An antibody Fv against a Salinicoccus Ig-like domain

The surface we are looking at is a stretch of beta strands, with aromatic and aliphatic side chains exposed, bordered by loops rich in glutamate and aspartate. It belongs to a bacterial Ig-like domain-containing protein from Salinicoccus, and our binder is an antibody Fv that lies across it. Every structure and every change in binding you will meet is the product of computation rather than measurement.

Here is the target: MMLISGCGGQKDTVILSEPVPYQSLPAHAEGIFMALEEDIFYGTPEKMHVTLLNDSREVYHYGAYYQLEYKKDGMWHIVPYRENIFAKYPDFKNTGKLLEPNEGIEQNYLPEDLDLKLAPGNYRLVKTFIHSSDDYTVSVAVPFTIR

And here is the starting Fv: VH: DVQLQESGPSLVKPSQTLSLTCSVTGDSNGNRSLSWIRKFPGNRLEYMGFVDREGKPYYNPSLKSRISITRDTSKNQYYLDLNSVTTEDTATYYCANRYLSYWGQGTLVTVSA VL: DIVLTQSPATLSVTPGNSVSLSCRASQSVGKRLHWYQQKSHESPRLLIKYRSNLNSGIPSRFSGSGSGTDFTLSINSVETEDFGMYFCQQSKTDNWTFGGGTKLEIK

The predicted pose of the binder on its target:
Amino acid sequence: MMLISGCGGQKDTVILSEPVPYQSLPAHAEGIFMALEEDIFYGTPEKMHVTLLNDSREVYHYGAYYQLEYKKDGMWHIVPYRENIFAKYPDFKNTGKLLEPNEGIEQNYLPEDLDLKLAPGNYRLVKTFIHSSDDYTVSVAVPFTIR
Amino acid sequence: DVQLQESGPSLVKPSQTLSLTCSVTGDSNGNRSLSWIRKFPGNRLEYMGFVDREGKPYYNPSLKSRISITRDTSKNQYYLDLNSVTTEDTATYYCANRYLSYWGQGTLVTVSA
Amino acid sequence: DIVLTQSPATLSVTPGNSVSLSCRASQSVGKRLHWYQQKSHESPRLLIKYRSNLNSGIPSRFSGSGSGTDFTLSINSVETEDFGMYFCQQSKTDNWTFGGGTKLEIK
Repeated sequence: MMLISGCGGQKDTVILSEPVPYQSLPAHAEGIFMALEEDIFYGTPEKMHVTLLNDSREVYHYGAYYQLEYKKDGMWHIVPYRENIFAKYPDFKNTGKLLEPNEGIEQNYLPEDLDLKLAPGNYRLVKTFIHSSDDYTVSVAVPFTIR
Repeated sequence: DVQLQESGPSLVKPSQTLSLTCSVTGDSNGNRSLSWIRKFPGNRLEYMGFVDREGKPYYNPSLKSRISITRDTSKNQYYLDLNSVTTEDTATYYCANRYLSYWGQGTLVTVSA
Repeated sequence: DIVLTQSPATLSVTPGNSVSLSCRASQSVGKRLHWYQQKSHESPRLLIKYRSNLNSGIPSRFSGSGSGTDFTLSINSVETEDFGMYFCQQSKTDNWTFGGGTKLEIK
């Protein structure tokens, strides 16, 4: 787990120093689709309402875990969670639930419960699904702005 | 491959109950949310309601006194019952997944004396 | 209930030209506006979900735009296979509703 970058300041979002390896992630991949209800937030979002759809013939694992990424100098970087978050929320992981073919689910994400402080800027919400055979993963992303 | 197929009578007399079955094949889980939709002559679509994964139904208020949507998870079948039909209930009836991204073929039901 | 009003009711177009179909909601539906195509003797086919997201397998000449109460389905360079009925549908409230449809026909 990449926990912290050199970004540091109270006015800036804390990010990992290395850009993520996949700079282009669409909202739809392998039949998995994610929609985020709001495109613009004012300050750290109180609630991010998400719809997840599986329009494939495959079964995928998913869970409560989501990843936020911040755009710095044209590149996406992970916004890390503090280590205590995973102890406080043991179900905050990419497994535990199944998304069946032609089904959908709604989730609400609450960044403040994860002790996140997010500065104004461009972000994307990333969600990762694990194929039921455990052979591959699918990640989708939806951009949003904090003003 | 998940397949949805509607079945039931093509002709129903007024005042009778219209009963349709949606059979789901190619699916390992009988605990789906499933919707019923109908299309009237003249191309008007009406969302009739759905049954959720727990078996709890939700109905279009215009139909609430006459409609029942149920399921049998052991057979992977979903049922639509519409009571006290009139000629105005003549329509093509579809089942679909909860989010309407996958539809059955539809079945025409004519209500006529 | 949220009423969706589609206009025009019928749109005649020569293949190769582009068209736009309108859907207006009686109150805001946010992004929860979806578009369907239905050709004769076929089931409805989801084209666009959540305002602007192309469903898998749908040609890129289809696109969606708009927000809140005013939504547009655009078809760039209409092909003969595109003729048929087009419906918008909202999923903002529990009682989902459809628009009255636009018939796209050859001019």

Numbering runs sequentially along each chain, rather than by an antibody convention. Binder residues always carry VH or VL, and all others are the target's. Each mutant is made from, and compared with, the best design so far, which I call the template.

We begin with VL Leu54Ile, which comes out with essentially no change in predicted affinity. This position is in CDR-L2, but neither leucine nor its isomer makes a steady contact with the target, so there is presumably little to gain or lose. The template stays as it is.

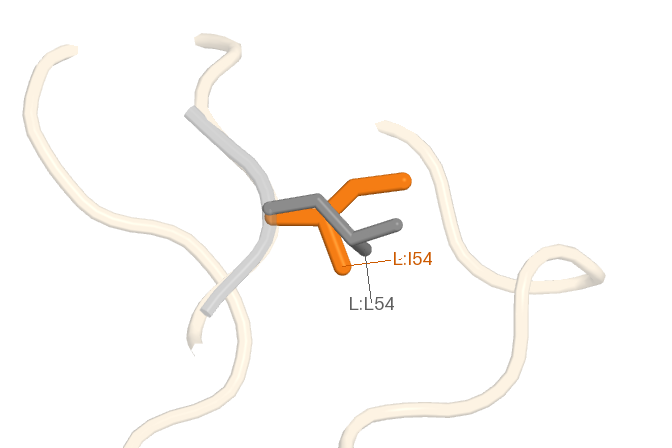
VL Leu54Ile has no target residue near enough to draw; in these close-ups the old side chain is gray, the new one orange and the target blue. Dashes in these pictures mark polar contacts in a single prediction; some don't hold up in repeat predictions, and the text doesn't count them.

Under VL Lys31Tyr with VL Tyr50Trp, predicted affinity goes down sharply. In the template, VL Lys31 of CDR-L1 hydrogen-bonds to the backbone of Leu36 and forms a salt bridge with Asp39, while VL Tyr50 of CDR-L2 rests on Phe33, Ala35 and Thr51. The mutant cannot be placed on the target with confidence. Bulkier rings may crowd the interface, but we cannot say which substitution is responsible. We keep neither.

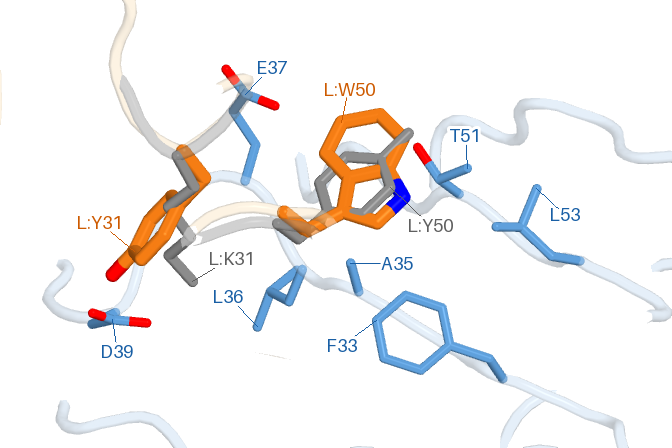
VL Lys31Tyr and VL Tyr50Trp, laid onto the template's pose, with Phe33, Ala35, Leu36, Asp39 and Thr51.

Think of the next pair, VH Tyr99Phe with VL Lys31Asn, as a major downgrade to predicted binding. VH Tyr99, in CDR-H3, lies against Leu53 and Gly104 and hydrogen-bonds to Glu106. Phenylalanine keeps the ring but lacks the hydroxyl, and asparagine cannot reproduce the lysine's salt bridge to Asp39. Either could matter, and with no reliable pose to inspect, we set both aside.

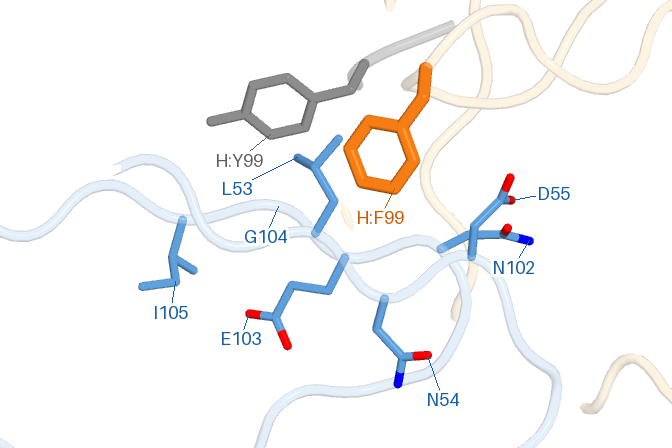
VH Tyr99Phe, with target residues including Leu53, Asn102, Glu103 and Gly104.

VH Tyr99Pro, on its own, seems to hurt predicted binding badly. Proline offers neither a broad ring for Leu53 and Gly104 nor a hydroxyl for Glu106, and it constrains the loop's backbone. No convincing complex emerges, which suggests that the tyrosine helps anchor the Fv. It stays.

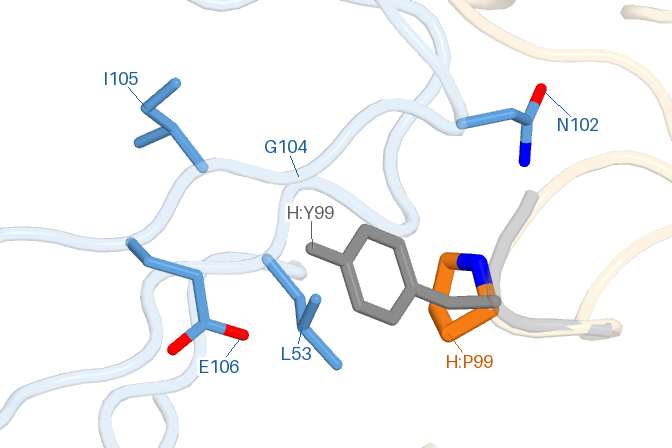
VH Tyr99Pro, laid onto the template's pose, with Leu53, Gly104 and Glu106.

With VL Trp96Thr we get a gain in predicted affinity. Neither residue at this CDR-L3 position steadily touches the target, and elsewhere VH Ser101 actually loses its hydrogen bond to Asp55. The contacts do not explain the gain. Perhaps the smaller side chain lets neighbouring loops settle differently. This mutant becomes the template.

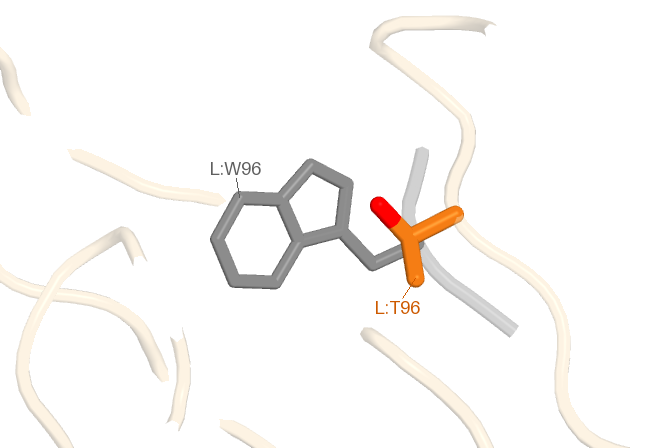
VL Trp96Thr, with no target residue close enough to be drawn.

Under VL Lys31Leu, modelled affinity falls a long way. The lysine lies against Asp39, pairs with its charge and hydrogen-bonds to the Leu36 backbone. A leucine side chain can make neither polar interaction, and the mutant finds no dependable pose. The likely reading is that this template relies on those interactions, so we leave it unchanged.

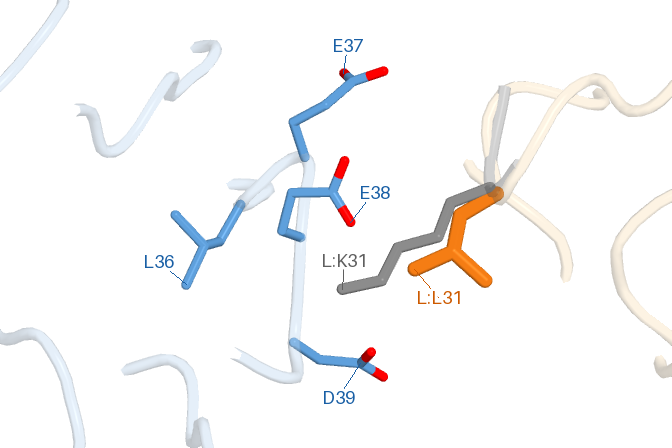
VL Lys31Leu, laid onto the template's pose, with Leu36, Glu37, Glu38 and Asp39.

Consider VH Asn97Thr with VL Asn55Glu a steep downgrade to predicted binding. In CDR-H3, the asparagine's hydrogen bond to the Asn102 backbone gives way to simple packing. In CDR-L2, an asparagine that only grazes Asp55 becomes a glutamate, putting two negative charges close together. VH Arg53 gains contact with Glu103, but VH Tyr99 stops packing against Glu106, and VL Arg32 against Glu37. Repulsion and the lost hydrogen bond are both plausible causes, and the pair is dropped.

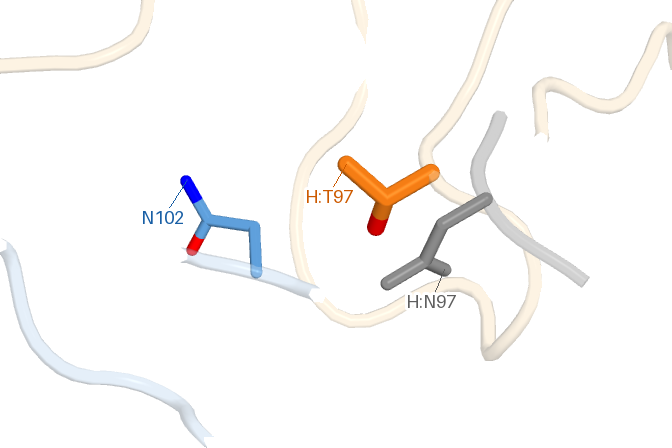
VH Asn97Thr, beside the target's Asn102.

VL Lys49Ile appears to do serious harm to modelled binding. This framework position leans on Phe33 with either side chain, and VL Leu54 even gains a backbone hydrogen bond to His28. Yet VH Tyr99 loses its packing against Thr51 and Glu106, along with its hydrogen bond to Glu106. My inference is that the shorter, branched, uncharged residue shifts how the Fv sits, at the expense of the other chain. We keep the lysine.

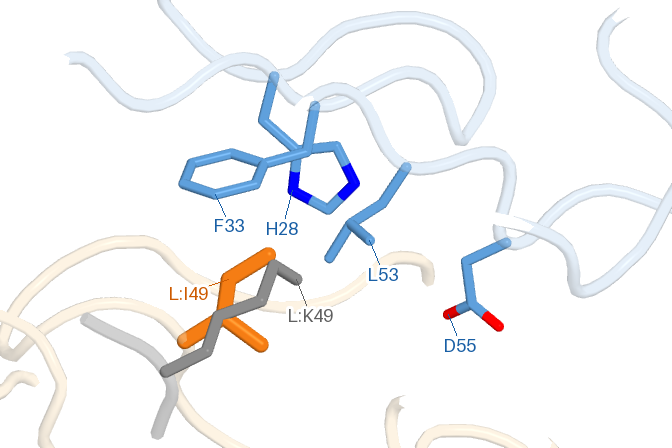
VL Lys49Ile, with His28, Phe33, Leu53 and Asp55.

For VH Arg32Ser with VH Tyr99Lys, the prediction is a large loss in affinity. VH Arg32, in CDR-H1, hydrogen-bonds to the backbone of Pro101 and Asn102, probably beyond a serine's reach. Lysine might in principle pair with Glu106, but it lacks the flat ring that covers Thr51, Leu53 and Gly104. The pose is too uncertain to examine, the two effects cannot be separated, and the template stands.

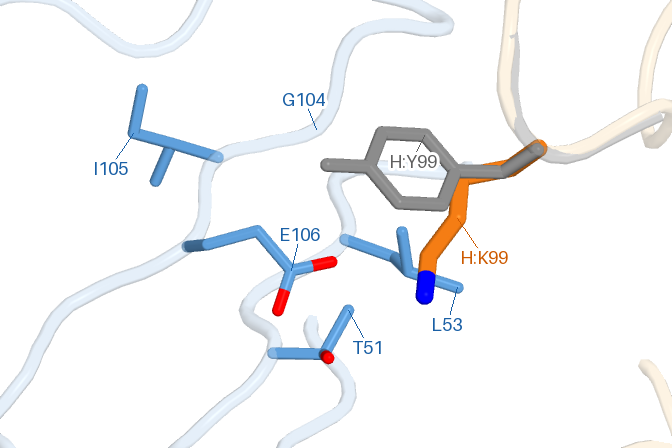
VH Tyr99Lys, laid onto the template's pose, with Thr51, Leu53, Gly104 and Glu106.

Under VH Asn29Ser with VH Ser33Gln, both in CDR-H1, expected affinity goes up. VH Asn29 only brushes Glu100, whereas the serine settles against it. VH Ser33 has no steady contact, whereas the glutamine makes a hydrogen bond to Glu103 involving backbone. VH Arg53 of CDR-H2 also comes to rest on Glu103. The heavy chain seems to fit this acidic edge more closely, though the credit belongs to the pair. Both go into the new template.

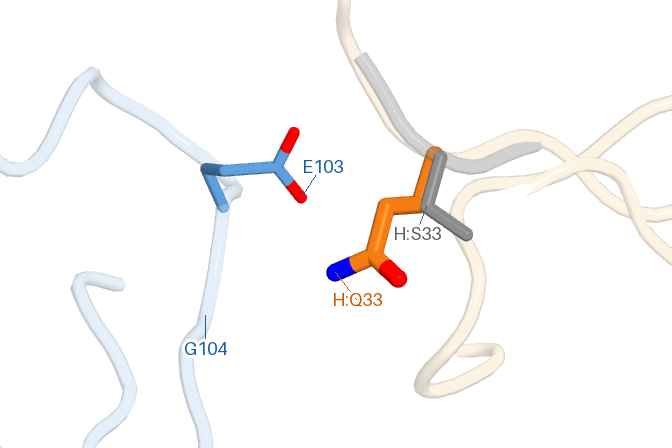
VH Ser33Gln, with Glu103 and Gly104.

VL Tyr50Lys amounts to a severe downgrade to predicted binding. The tyrosine covers Phe33, Ala35 and Thr51, and in this template it hydrogen-bonds to Thr51 too. With lysine there is no trustworthy pose. The target is acidic overall, but this patch is uncharged, and a flexible, charged chain is probably a poor replacement for a ring. The tyrosine remains.

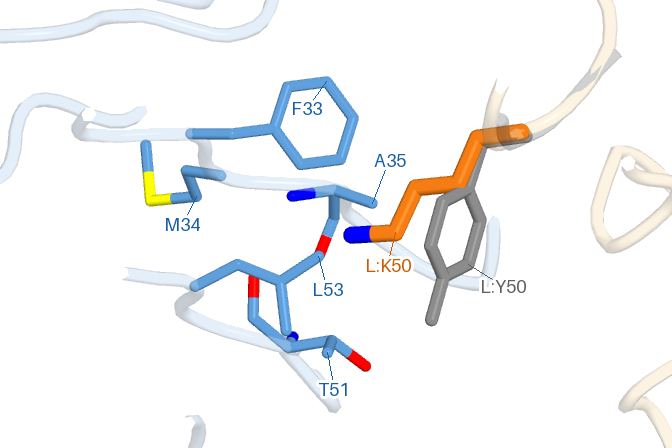
VL Tyr50Lys, laid onto the template's pose, with Phe33, Ala35, Thr51 and Leu53.

VH Ser28Thr seems to matter little for predicted binding. Serine and threonine alike make only glancing contact with Glu100 from CDR-H1, so the added methyl apparently finds little to do. VH Arg53 loses a hydrogen bond to the Gly104 backbone without evident cost. We stay with serine.

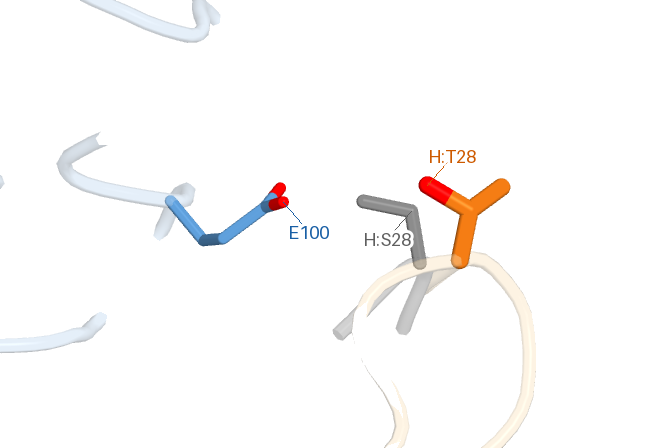
VH Ser28Thr, beside the target's Glu100.

VH Tyr99Asp with VH Ser101Lys gives a heavy loss in computed affinity. Aspartate removes the ring and brings negative charge to a position that faces Glu106. VH Ser101, also in CDR-H3, hardly reaches Asp55, and a lysine might have paired with it, but no credible pose emerges to show that. Losing the tyrosine is a reasonable suspect, although this mutant does not isolate it. Neither substitution is kept.

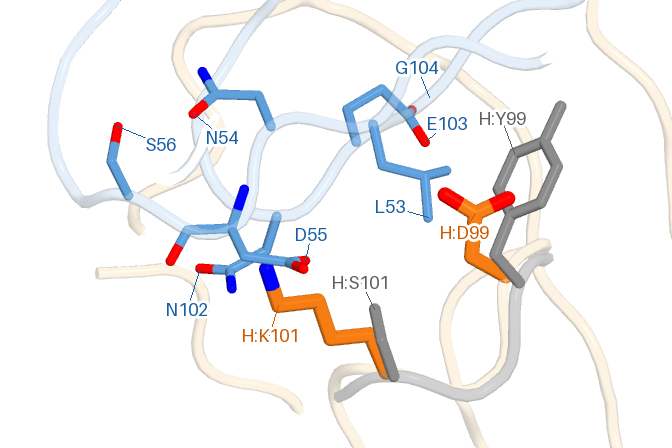
VH Tyr99Asp and VH Ser101Lys, laid onto the template's pose, with Leu53, Asp55, Asn102 and Gly104.

Under VL Lys31Leu, now made on the current template, predicted affinity rises. In place of the lysine's bonds to Leu36 and Asp39, leucine nestles along Leu36, Glu37, Glu38 and Asp39, and its backbone hydrogen-bonds to that of Glu37. VL Arg51 picks up a salt bridge with Asp39, VL Lys92 packs against Glu37, and VH Val2 meets Asn102. VH Arg32 gives up its hydrogen bonds to Pro101 and Asn102, while VH Asp27 is relieved of its close approach to the like-charged Glu100.

Recall that this same substitution fared very poorly before. The two templates differ only by VH Asn29Ser and VH Ser33Gln, so a better-seated heavy chain may be what lets the light chain exchange polar bonds for packing. This mutant becomes the template.

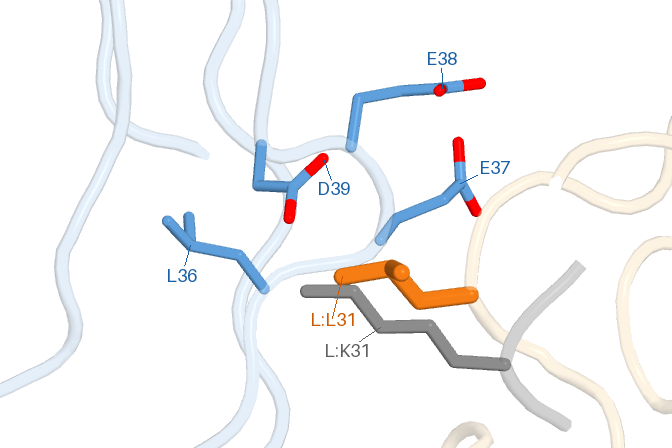
VL Lys31Leu, with the target's Leu36, Glu37, Glu38 and Asp39.

Count VL Leu31Val with VL Tyr50Arg as a deep downgrade to predicted binding. Valine has less reach along the stretch from Leu36 to Asp39, and arginine puts a charge where the tyrosine covers Phe33, Ala35 and Thr51. The mutant has no well-defined pose. That echoes lysine at VL position 50, but the valine may contribute too, and we keep neither.

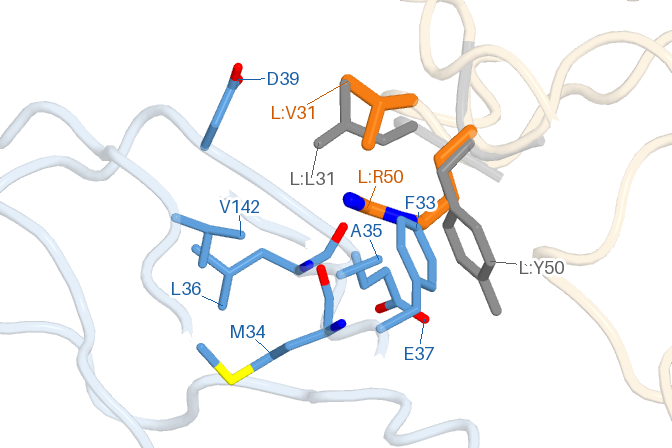
VL Leu31Val and VL Tyr50Arg, laid onto the template's pose, with Phe33, Ala35, Leu36, Glu37 and Asp39.

The best design, then, carries VH Asn29Ser, VH Ser33Gln, VL Lys31Leu and VL Trp96Thr. It is predicted to bind far better than the starting Fv, with a confidently modelled interface.

Here is its sequence: VH: DVQLQESGPSLVKPSQTLSLTCSVTGDSSGNRQLSWIRKFPGNRLEYMGFVDREGKPYYNPSLKSRISITRDTSKNQYYLDLNSVTTEDTATYYCANRYLSYWGQGTLVTVSA VL: DIVLTQSPATLSVTPGNSVSLSCRASQSVGLRLHWYQQKSHESPRLLIKYRSNLNSGIPSRFSGSGSGTDFTLSINSVETEDFGMYFCQQSKTDNTTFGGGTKLEIK

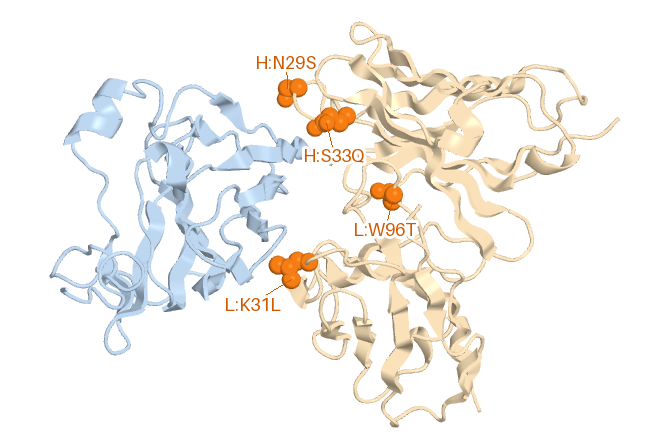
The whole final complex, with the target pale blue, the binder pale orange and the side chains that differ from the start as orange spheres.

So what does this target want? The predictions favor tyrosines on its strands: VH Tyr99 over Thr51, Leu53 and Gly104, hydrogen-bonded to Glu106, and VL Tyr50 over Phe33, Ala35 and Thr51, with VL Lys49 also on Phe33. Around them, the modelled interface meets acids with positive charge: VL Arg32 at Glu37 and Glu106, VL Arg51 at Asp39, VL Lys92 at Glu37 and Glu38, and VH Arg53 at Glu103, although those residues are never themselves substituted.

The predictions also favor VH Ser29 and VH Gln33 together, the latter finally hydrogen-bonding to the Gly104 backbone, and threonine over tryptophan at VL position 96. They favor leucine at VL position 31 only with that CDR-H1 pair in place. They argue against replacing either tyrosine, against isoleucine at VL position 49 and, less certainly, against bringing an acidic side chain near Asp55 or Glu106.